The target is 50S ribosomal protein L7 from Ruminococcus.

Target sequence: MRRWNMHYRQNWQGILSICRKAGKLAMGLEPTKDAMYCGTVSGVLVASDASAKTRKEAAFYCGQAQVPCLELAFTKADFAQMIGRGSGVLAICDDGFFRKMQLLAEQEKQEPRGEA

Starting antibody Fv, numbered sequentially along each chain: VH: EVQLQQSGAELVRPGASVKLSCTTSGFIYSELIIHWVKQRPEQGLEWIGRLAGRDGNTKYDPKFQGKATITVDTSSNTAYLHLSSLTSEDTAVYYCDGRDLDDPPDYWGPGTSVTVSS VL: DIVMTQSPSSLTVTTGEKVTMTCKSSQSLALNIYGTNLLTWYQQKPGQSPKLLIYWASNRYSGVPDRFTGSGSGTDFTLSISGVQAEDLAVYYCQNLYRPPFTFGAGTKLELK

A model of the two together, with the target as the first chain:
């Protein structure tokens, strides 16, 4: 593992774990849709290995619910490691948590990913 | 056919409050997100906020915080926009806009004209 | 807040001409999945409610004539009308649907000679 990626991953694990413990994390497409009907979703995270069907459905419902959608470099297995259960789709049901996640996602775009 | 019906025109004095209604005949409000939009001719369209019909959860543009309150009465399938402490800046047409998660279209009400006059 | 900037503020054209109007957002409206852009175009004819024309930047709503084309991505969006008709007299608005507040552009008024 590269050193700069360990800090980024640990920050994500920290915020995701707190979000789950606070009851602000919905896991899976159907729980995400249920939260969208309630108007509680601030944003959606999609795993890098989500199926084409799951990615298409996530994009559709995020468009309809008018919420941001972030595709992350983390796999379903990475999410399972961080928060105890893996899913292709996670709903973040808190504006504060999601804003912080957006800032973390912008940090990834500004940092080296490694070399070819 | 899904239709949103809005209450009639309002002529009100500065400092008063007004409550505008938006009734649907084709949806159960638990399946809709209701948006409210203000239109003044010089300002165009301004998004006020929205209410999720299932839980009554709301979000507002910060500049309407304290001015606007969106509520729902599920027994009558009616959403409301309450405007307080009216000034001439509140003279506008107010639209409701209903959106469904499973269907791309949105459904606009006909608008309610509010005129704030001394 | 995401600021939506439309240009031009007005256009005067003759029927049959092609018109192009733009909408720029202060932030990307892309979901970063499937390239979906949460930008909507509305048409508002005099005395009427806004009417949906284009959703997700480029998808024509059912019943909208083929002469209306939405395009663009990220922060730069375009609405084109090929062969303007008399019934196209309206103000055209773009709206950010990426995140609240769901801001509108100031509009482009289309007038016919």
């Amino acid at each position: 593992m590269r050193r700069w990626n360990m800090h980024y991953r640990q920050n994500w694990q920290g915020i995701l774990s707190i979000c789950r413990k606070a009851g602000k994390l919905a896991m899976g497409l159907e729980p995400t849709k249920d939260a969208m009907y309630c108007g509680t979703v601030s944003g959606v995270l999609v795993a890098s290995d989500a199926s084409a069907k799951t990615r298409k459905e996530a994009a559709f419902y995020c468009g309809q619910a008018q919420v941001p959608c972030l595709e992350l470099a983390f796999t379903k297995a990475d999410f399972a490691q961080m928060i105890g259960r893996g899913s292709g789709v996670l709903a973040i049901c808190d504006d504060g948590f999601f804003r912080k996640m957006q800032l973390l996602a912008e940090q990834e775009k500004q940092e080296p990913r490694g070399e070819a | 056919e899904v239709q949103l019906q809005q209450s009639g025109a309002e002529l009100v004095r500065p400092g008063a409050s007004v409550k505008l209604s938006c009734t649907t005949s084709g949806f159960i409000y638990s399946e809709l997100i209701i948006h409210w939009v203000k239109q003044r001719p010089e300002q165009g369209l301004e998004w006020i906020g929205r209410l999720a019909g299932r839980d009554g959860n709301t979000k507002y543009d910060p500049k309407f915080q304290g001015k606007a309150t969106i509520t729902v009465d599920t027994s009558s399938n009616t959403a409301y926009l309450h405007l307080s402490s009216l000034t001439s800046e509140d003279t506008a047409v107010y639209y409701c806009d209903g959106r469904d998660l499973d269907d791309p279209p949105d459904y606009w009400g006909p608008g309610t004209s509010v005129t704030v006059s001394s | 807040d995401i600021v939506m900037t439309q240009s031009p503020s007005s256009l005067t054209v003759t029927t049959g001409e092609k018109v192009t109007m733009t909408c720029k957002s202060s932030q990307s409206l892309a979901l970063n999945i499937y390239g979906t852009n949460l930008l909507t175009w509305y048409q508002q004819k005099p005395g009427q409610s806004p009417k949906l024309l284009i959703y997700w930047a480029s998808n024509r709503y059912s019943g909208v004539p083929d002469r209306f084309t939405g395009s663009g991505s990220g922060t730069d969006f375009t609405l084109s009308i090929s062969g303007v008709q008399a019934e196209d007299l309206a103000v055209y608005y773009c709206q950010n649907l990426y995140r609240p507040p769901f801001t509108f552009g100031a509009g482009t008024k289309l007038e016919l000679k």

All structures and binding effects described here were predicted by computation, and none was measured.

## Variant 1: heavy 54

The heavy R54N variant ranked far worse than the starting design. In CDR-H2, heavy Arg54 had lain against Tyr37 and Cys38 of the target. Asparagine is shorter and uncharged, and probably could not cover that surface, although the variant yielded no reliable binding pose to inspect.

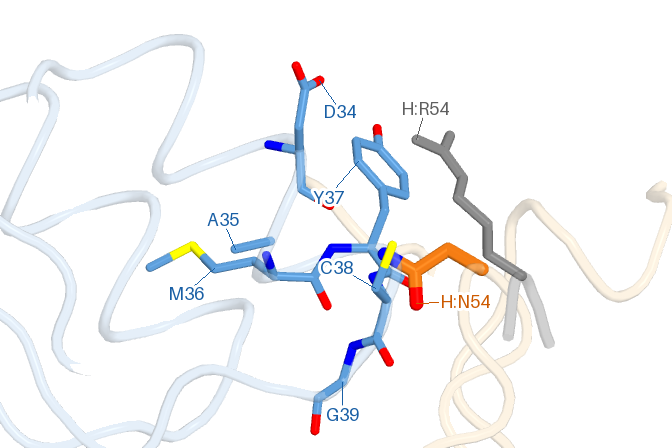
Heavy R54N overlaid on the earlier pose near target Tyr37 and Cys38, with the old side chain gray, the new one orange and target residues blue. Here and below, any dashes link polar atoms that lie close in one sampled model; the description keeps to bonds found in a majority of the models.

## Variant 2: light 98

Light Y98V was predicted to be tolerated, without any gain. Light Tyr98 in CDR-L3 had rested on target Pro68, whereas valine only grazed target Gln66. Elsewhere, heavy Leu101 lost its backbone hydrogen bond to target Gln64, and light Trp56 lost its packing there. The aromatic ring seemed dispensable, but the starting design remained the incumbent.

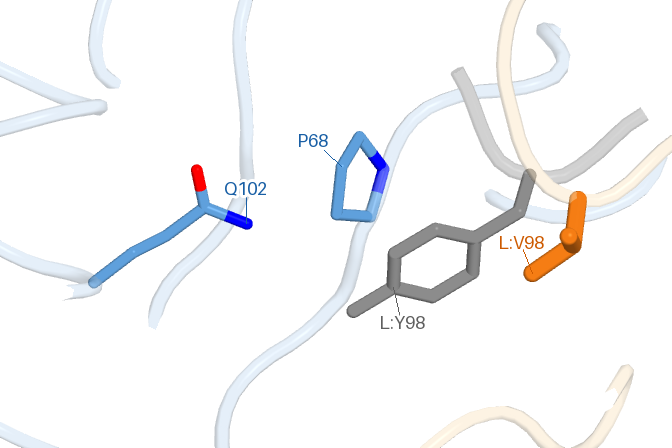
Light Y98V with target Pro68 and Gln102.

## Variant 3: heavy 52 and 102, light 98

Combining heavy A52D and D102G with light Y98M sharply decreased predicted affinity, and the complex could not be modelled with confidence. Heavy Ala52 had sat against target Cys38, where a carboxylate might be hard to accommodate. Heavy Asp102 had hydrogen-bonded to target Tyr37 and Tyr61, which a glycine has no side chain to do. Either heavy-chain change could plausibly have done the harm.

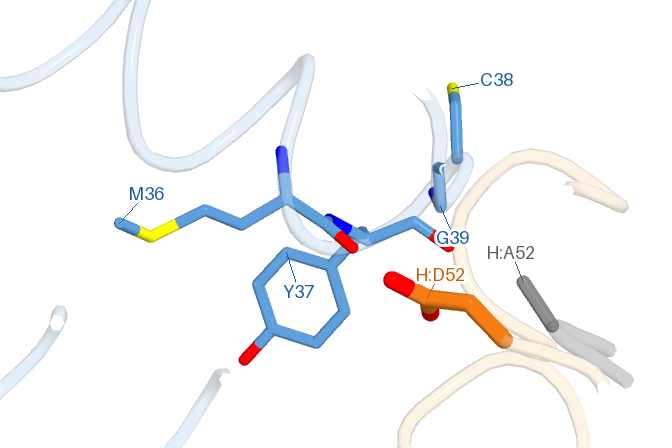
Heavy A52D overlaid on the earlier pose beside target Tyr37, Cys38 and Gly39.

## Variant 4: light 97

Predicted affinity increased with light L97S, which became the incumbent. Light Leu97 in CDR-L3 had packed against target Gln66, and serine scarcely reached it. No new contact explained the gain; perhaps a small polar residue was simply a better neighbor for the glutamine amide.

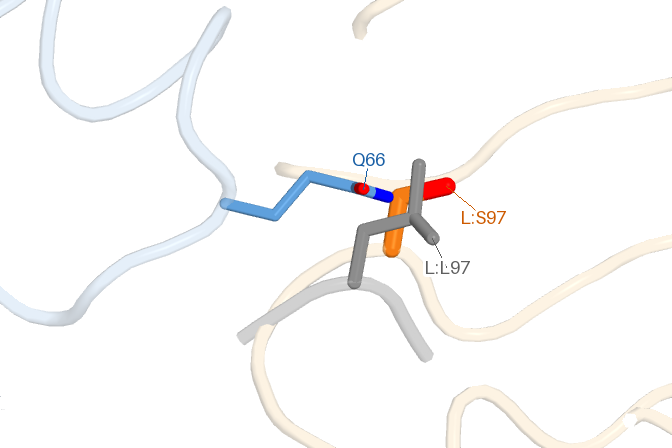
Light L97S beside target Gln66.

## Variant 5: heavy 50, 99 and 101

Together, heavy R50I, R99L and L101F were predicted to be severely damaging. Heavy Arg50 had hydrogen-bonded to the backbone of target Gly39, heavy Arg99 had lain against target Gln66, and heavy Leu101 had nestled among target Met36, Tyr37, Gln64 and Ala65. Replacing the arginines with hydrocarbon removed both charge and hydrogen-bond donors. With no dependable pose, the effects could not be separated.

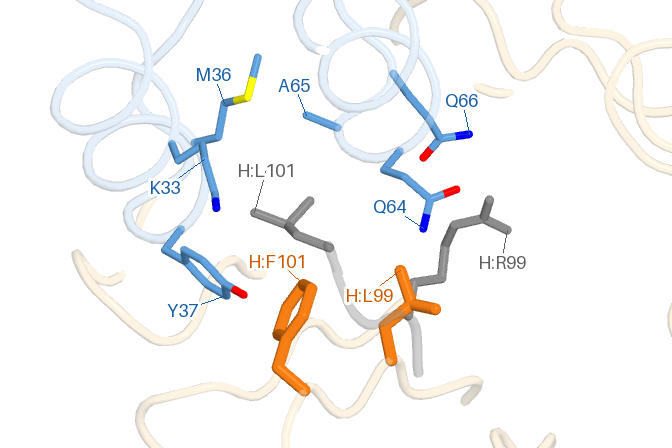
Heavy L101F and R99L overlaid on the earlier pose near target Met36, Tyr37, Gln64 and Gln66.

## Variant 6: heavy 104

Heavy P104I ranked far below the incumbent. Heavy Pro104 in CDR-H3 had only brushed target Gln64; isoleucine reached target Phe60, and the pose shifted. New packing appeared, including heavy Ile33 on target Ala65, but heavy Asp102 lost its hydrogen bond to target Tyr61, and light Leu31 left target Cys62 and Pro68. In this background, the new hydrophobic contact apparently came at the expense of the overall fit.

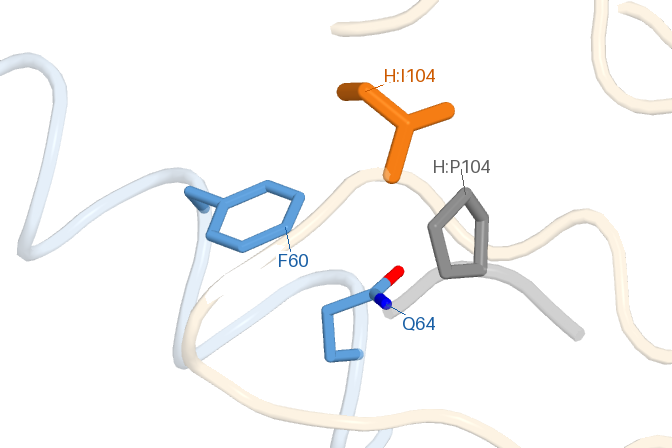
Heavy P104I with target Phe60 and Gln64.

## Variant 7: light 31 and 98

Light L31F with Y98F was predicted to weaken binding. In CDR-L1, light Leu31 had touched target Ala59, Cys62, Pro68 and Cys69, but phenylalanine kept only Cys62 and Pro68. Nearby, light Ile33 came away from target Ala59 and Cys69. Since light Phe98 still met target Pro68, crowding at light 31 was the likelier cause.

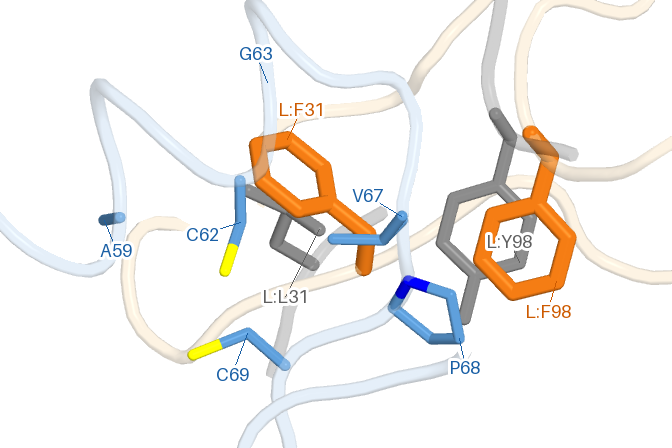
Light L31F and Y98F around target Ala59, Cys62, Pro68 and Cys69.

## Variant 8: heavy 50 and 54, light 34

The variant carrying heavy R50S, heavy R54Y and light Y34E ranked much worse and had no trustworthy pose. It replaced the arginines that had engaged target Tyr37 through Gly39. It also removed light Tyr34, which had hydrogen-bonded to the backbone of target Ala52 and packed against target Lys56 and Ala59. Judging from variant 1, losing heavy Arg54 may have been enough.

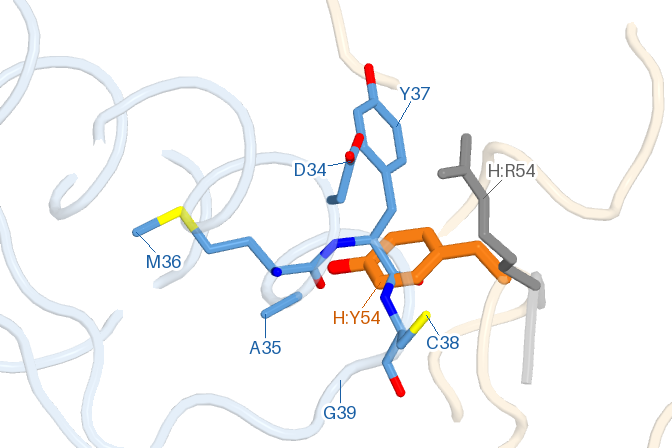
Heavy R54Y overlaid on the earlier pose near target Asp34, Tyr37 and Cys38.

## Variant 9: heavy 30, light 31 and 38

With heavy S30D and light L31Y and L38F, predicted affinity decreased steeply. Heavy 30 stayed at the fringe of target Tyr37. Light Tyr31 met target Pro68, Cys69 and Leu70 but gave up Ala59 and Cys62, while light Phe38 made only glancing contacts where leucine had packed on target Gly63. Light Ile33 again lost target Ala59 and Cys69, suggesting that rings at light 31 disturbed the seating of CDR-L1.

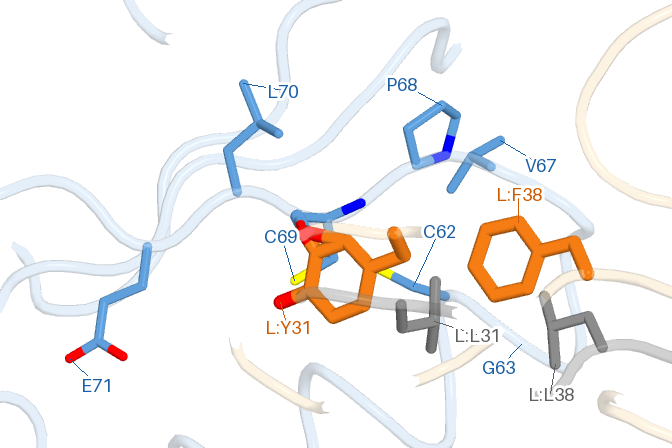
Light L31Y and L38F near target Gly63, Pro68, Cys69 and Leu70.

## Variant 10: light 33, 38 and 56

Light I33E, L38M and W56H together ranked lower than the incumbent. Light Ile33 had occupied a largely nonpolar patch formed by target Val46, Arg55, Ala59 and Cys69; glutamate abandoned it for a salt bridge with target Lys109. Light Met38 kept target Gly63 and added Gln66. In CDR-L2, light Trp56 had spanned target Phe60, Gly63 and Gln64, whereas histidine reached only Gly63. The new ion pair apparently did not repay the lost packing.

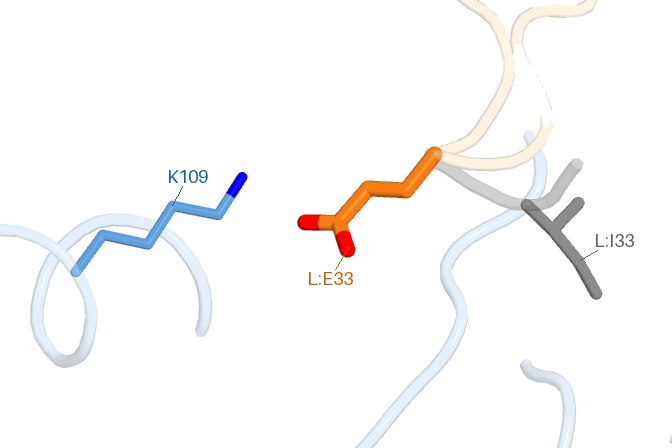
Light I33E and target Lys109, with the old binder overlaid on the new pose.

## Variant 11: heavy 101, light 98 and 102

Heavy L101F with light Y98F and F102W left predicted affinity essentially unchanged. The pose shifted, and heavy Phe101 added target Lys33, Phe60 and Tyr61 while leaving Ala65. Light Trp102 extended from target Gln66 to Val67 and Pro68, as light Phe98 loosened from Pro68. Heavy Asp102 lost its hydrogen bonds to target Tyr37 and Tyr61, and heavy His35 swapped its bond to target Gln66 for the Gln64 backbone. Broader packing seemed to offset the polar losses, and the incumbent stayed.

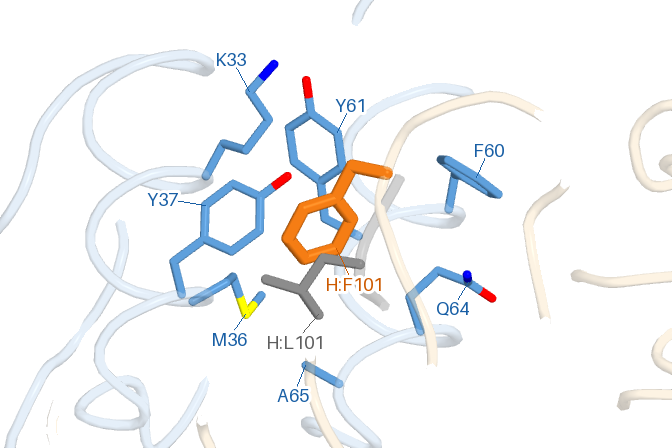
Heavy L101F among target Lys33, Met36, Tyr37, Phe60, Tyr61 and Gln64.

## Variant 12: heavy 57, light 33

Pairing heavy N57Y with light I33D was predicted to be damaging. Heavy Tyr57 extended the asparagine's contact with target Gly39 to Thr40, but heavy Arg50 lost its hydrogen bond to the Gly39 backbone. Light Asp33, like the glutamate before it, left the nonpolar patch for target Lys109. The repetition suggested that an acid was ill suited to light 33, though neither variant isolated it.

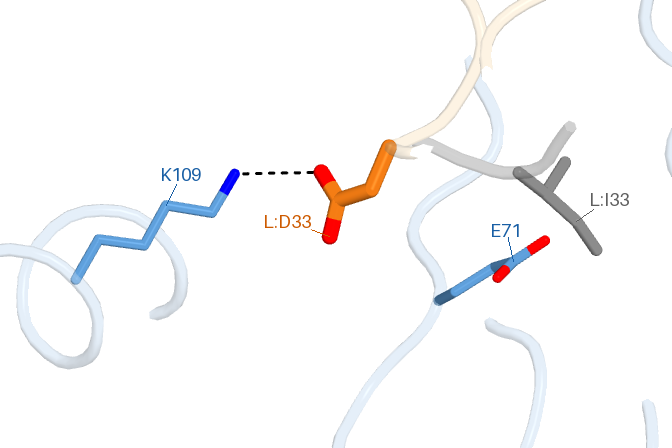
Light I33D near target Glu71 and Lys109, with the old binder overlaid on the new pose.

## Variant 13: heavy 103, light 34 and 97

Heavy D103K with light Y34N and S97T ranked higher and became the incumbent. Heavy 103 bonded to target Gln64 through its backbone, so that contact survived the charge reversal. Light Asn34 kept target Ala59 but surrendered the tyrosine's contacts with Ala52 and Lys56. Light Thr97 gained a backbone hydrogen bond to target Gln66, and light Asn32 settled against target Leu70, while heavy His35 lost its bond to Gln66 and light Tyr98 left target Pro68. The light loops may have seated better, but no single mutation could be credited.

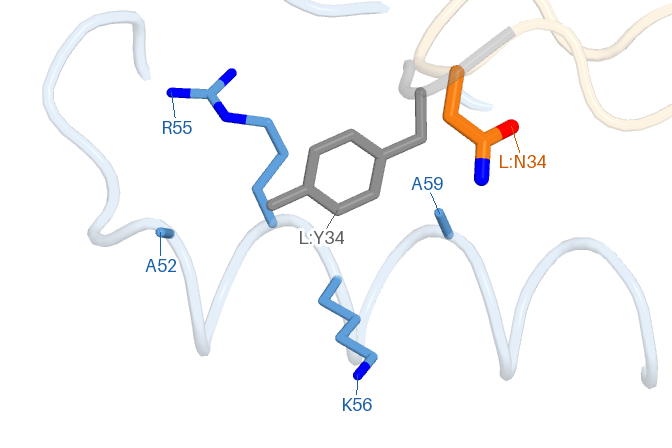
Light Y34N with target Ala52, Arg55, Lys56 and Ala59.

## Variant 14: heavy 104, light 31 and 33

Heavy P104I with light L31N and I33V ranked about level with the incumbent and was not kept. Heavy Ile104 again reached target Phe60, this time without a net penalty. Light Leu31 had become marginal, and asparagine there packed against target Cys69. Light Val33 stayed in the nonpolar patch and made a backbone hydrogen bond to target Arg55, while light Asn32 bonded to the backbone of target Cys69 and Glu71. These gains may have balanced the losses, which included light Thr97's bond to target Gln66 and a salt bridge the incumbent had formed between heavy Arg54 and target Asp34.

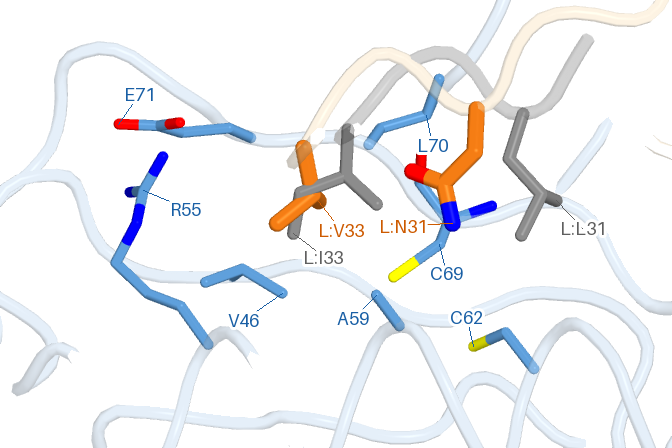
Light I33V and L31N near target Val46, Arg55, Cys69 and Glu71.

## Variant 15: heavy 54

On its own, heavy R54W was predicted to weaken binding drastically, leaving no credible pose. In the incumbent, heavy Arg54 had packed against target Tyr37 and Cys38 and paired with target Asp34. Since a large ring fared as badly as a small amide, the site seemed to need arginine's combination of reach, flexibility and charge.

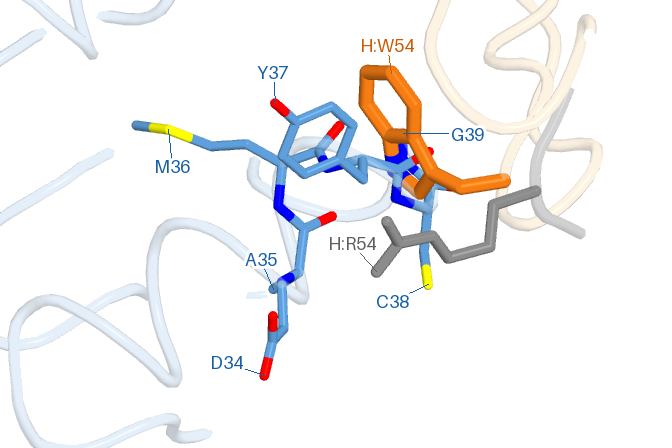
Heavy R54W overlaid on the earlier pose near target Asp34, Tyr37 and Cys38.

## Variant 16: light 31 and 102

Light L31N with F102Y was predicted to be advantageous and became the incumbent. Light Asn31, like the leucine it replaced, only skimmed the target. Light Tyr102 kept the ring's packing on target Gln66 and added a hydrogen bond to its backbone, an appealing but unisolated explanation for the gain. Heavy Asn57 gained a bond to the backbone of target Cys38, and heavy Arg50 and Arg99 packed on target Gly39 and Gln66, respectively. Light Thr97's hydrogen bond and heavy Arg54's salt bridge were lost, so neither appeared essential.

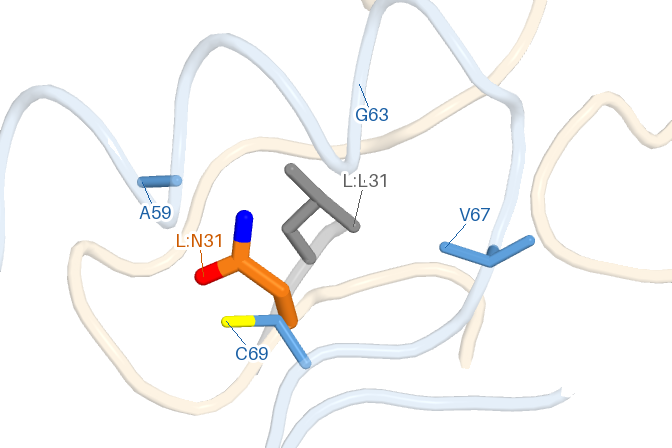
Light L31N near target Ala59, Gly63, Val67 and Cys69.

## Variant 17: heavy 35 and 54, light 33

Heavy H35Q and R54M with light I33Y ranked far lower, and no convincing pose emerged. Heavy His35 had been only marginally in touch with target Gln66. Tyrosine may have been too large for light Ile33's place against target Val46, Arg55, Cys69 and Glu71. Methionine offered flexibility without arginine's charged tip, and given the earlier results at heavy 54, that change alone might have sufficed.

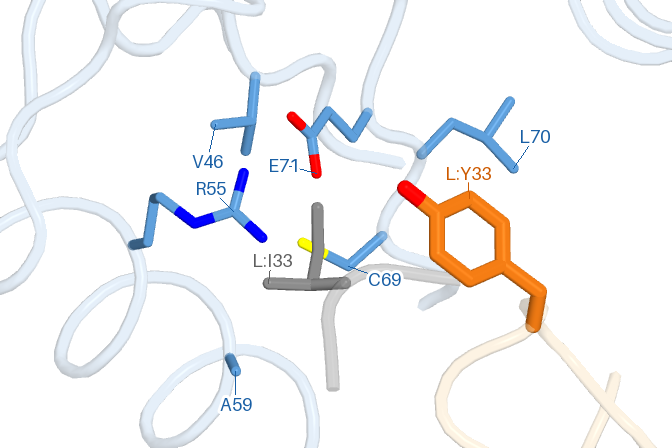
Light I33Y overlaid on the earlier pose near target Val46, Arg55, Cys69 and Glu71.

## What the target wants

Variant 16 was the best design, ranking far better than the start with a confidently predicted interface. It carried heavy D103K and light L31N, Y34N, L97T (by way of serine) and F102Y.

Final sequence: VH: EVQLQQSGAELVRPGASVKLSCTTSGFIYSELIIHWVKQRPEQGLEWIGRLAGRDGNTKYDPKFQGKATITVDTSSNTAYLHLSSLTSEDTAVYYCDGRDLDKPPDYWGPGTSVTVSS VL: DIVMTQSPSSLTVTTGEKVTMTCKSSQSLANNINGTNLLTWYQQKPGQSPKLLIYWASNRYSGVPDRFTGSGSGTDFTLSISGVQAEDLAVYYCQNTYRPPYTFGAGTKLELK

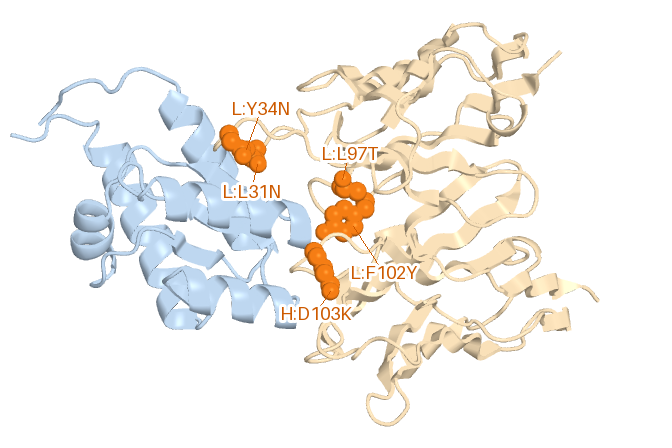
The final complex, with the target pale blue, the binder pale orange and side chains that differ from the start as orange spheres.

On the heavy chain, the predictions favored keeping Arg54 against target Tyr37 and Cys38; every variant that replaced it lost a reliable pose. Around it, the best design retained a small residue at heavy 52, Arg50 and Asn57 bonding to the target backbone, and Lys59 paired with target Asp95. CDR-H3 held target Gln64 through backbone hydrogen bonds, with a hydrophobic residue at heavy 101 and heavy Asp102 bonding to target Tyr37 and Tyr61.

On the light chain, the predictions favored a branched aliphatic residue at 33 for the patch around target Val46 and Cys69, Asn32 along the backbone of target Cys69 to Glu71, and Trp56 over target Phe60 to Gln64. Target Gln66 was best served by a small hydroxyl-bearing residue at light 97 and a tyrosine at light 102. Acids at light 33 and rings at light 31 appeared only in lower-ranking combinations and are best avoided, as are added bulk or salt bridges that displace existing packing.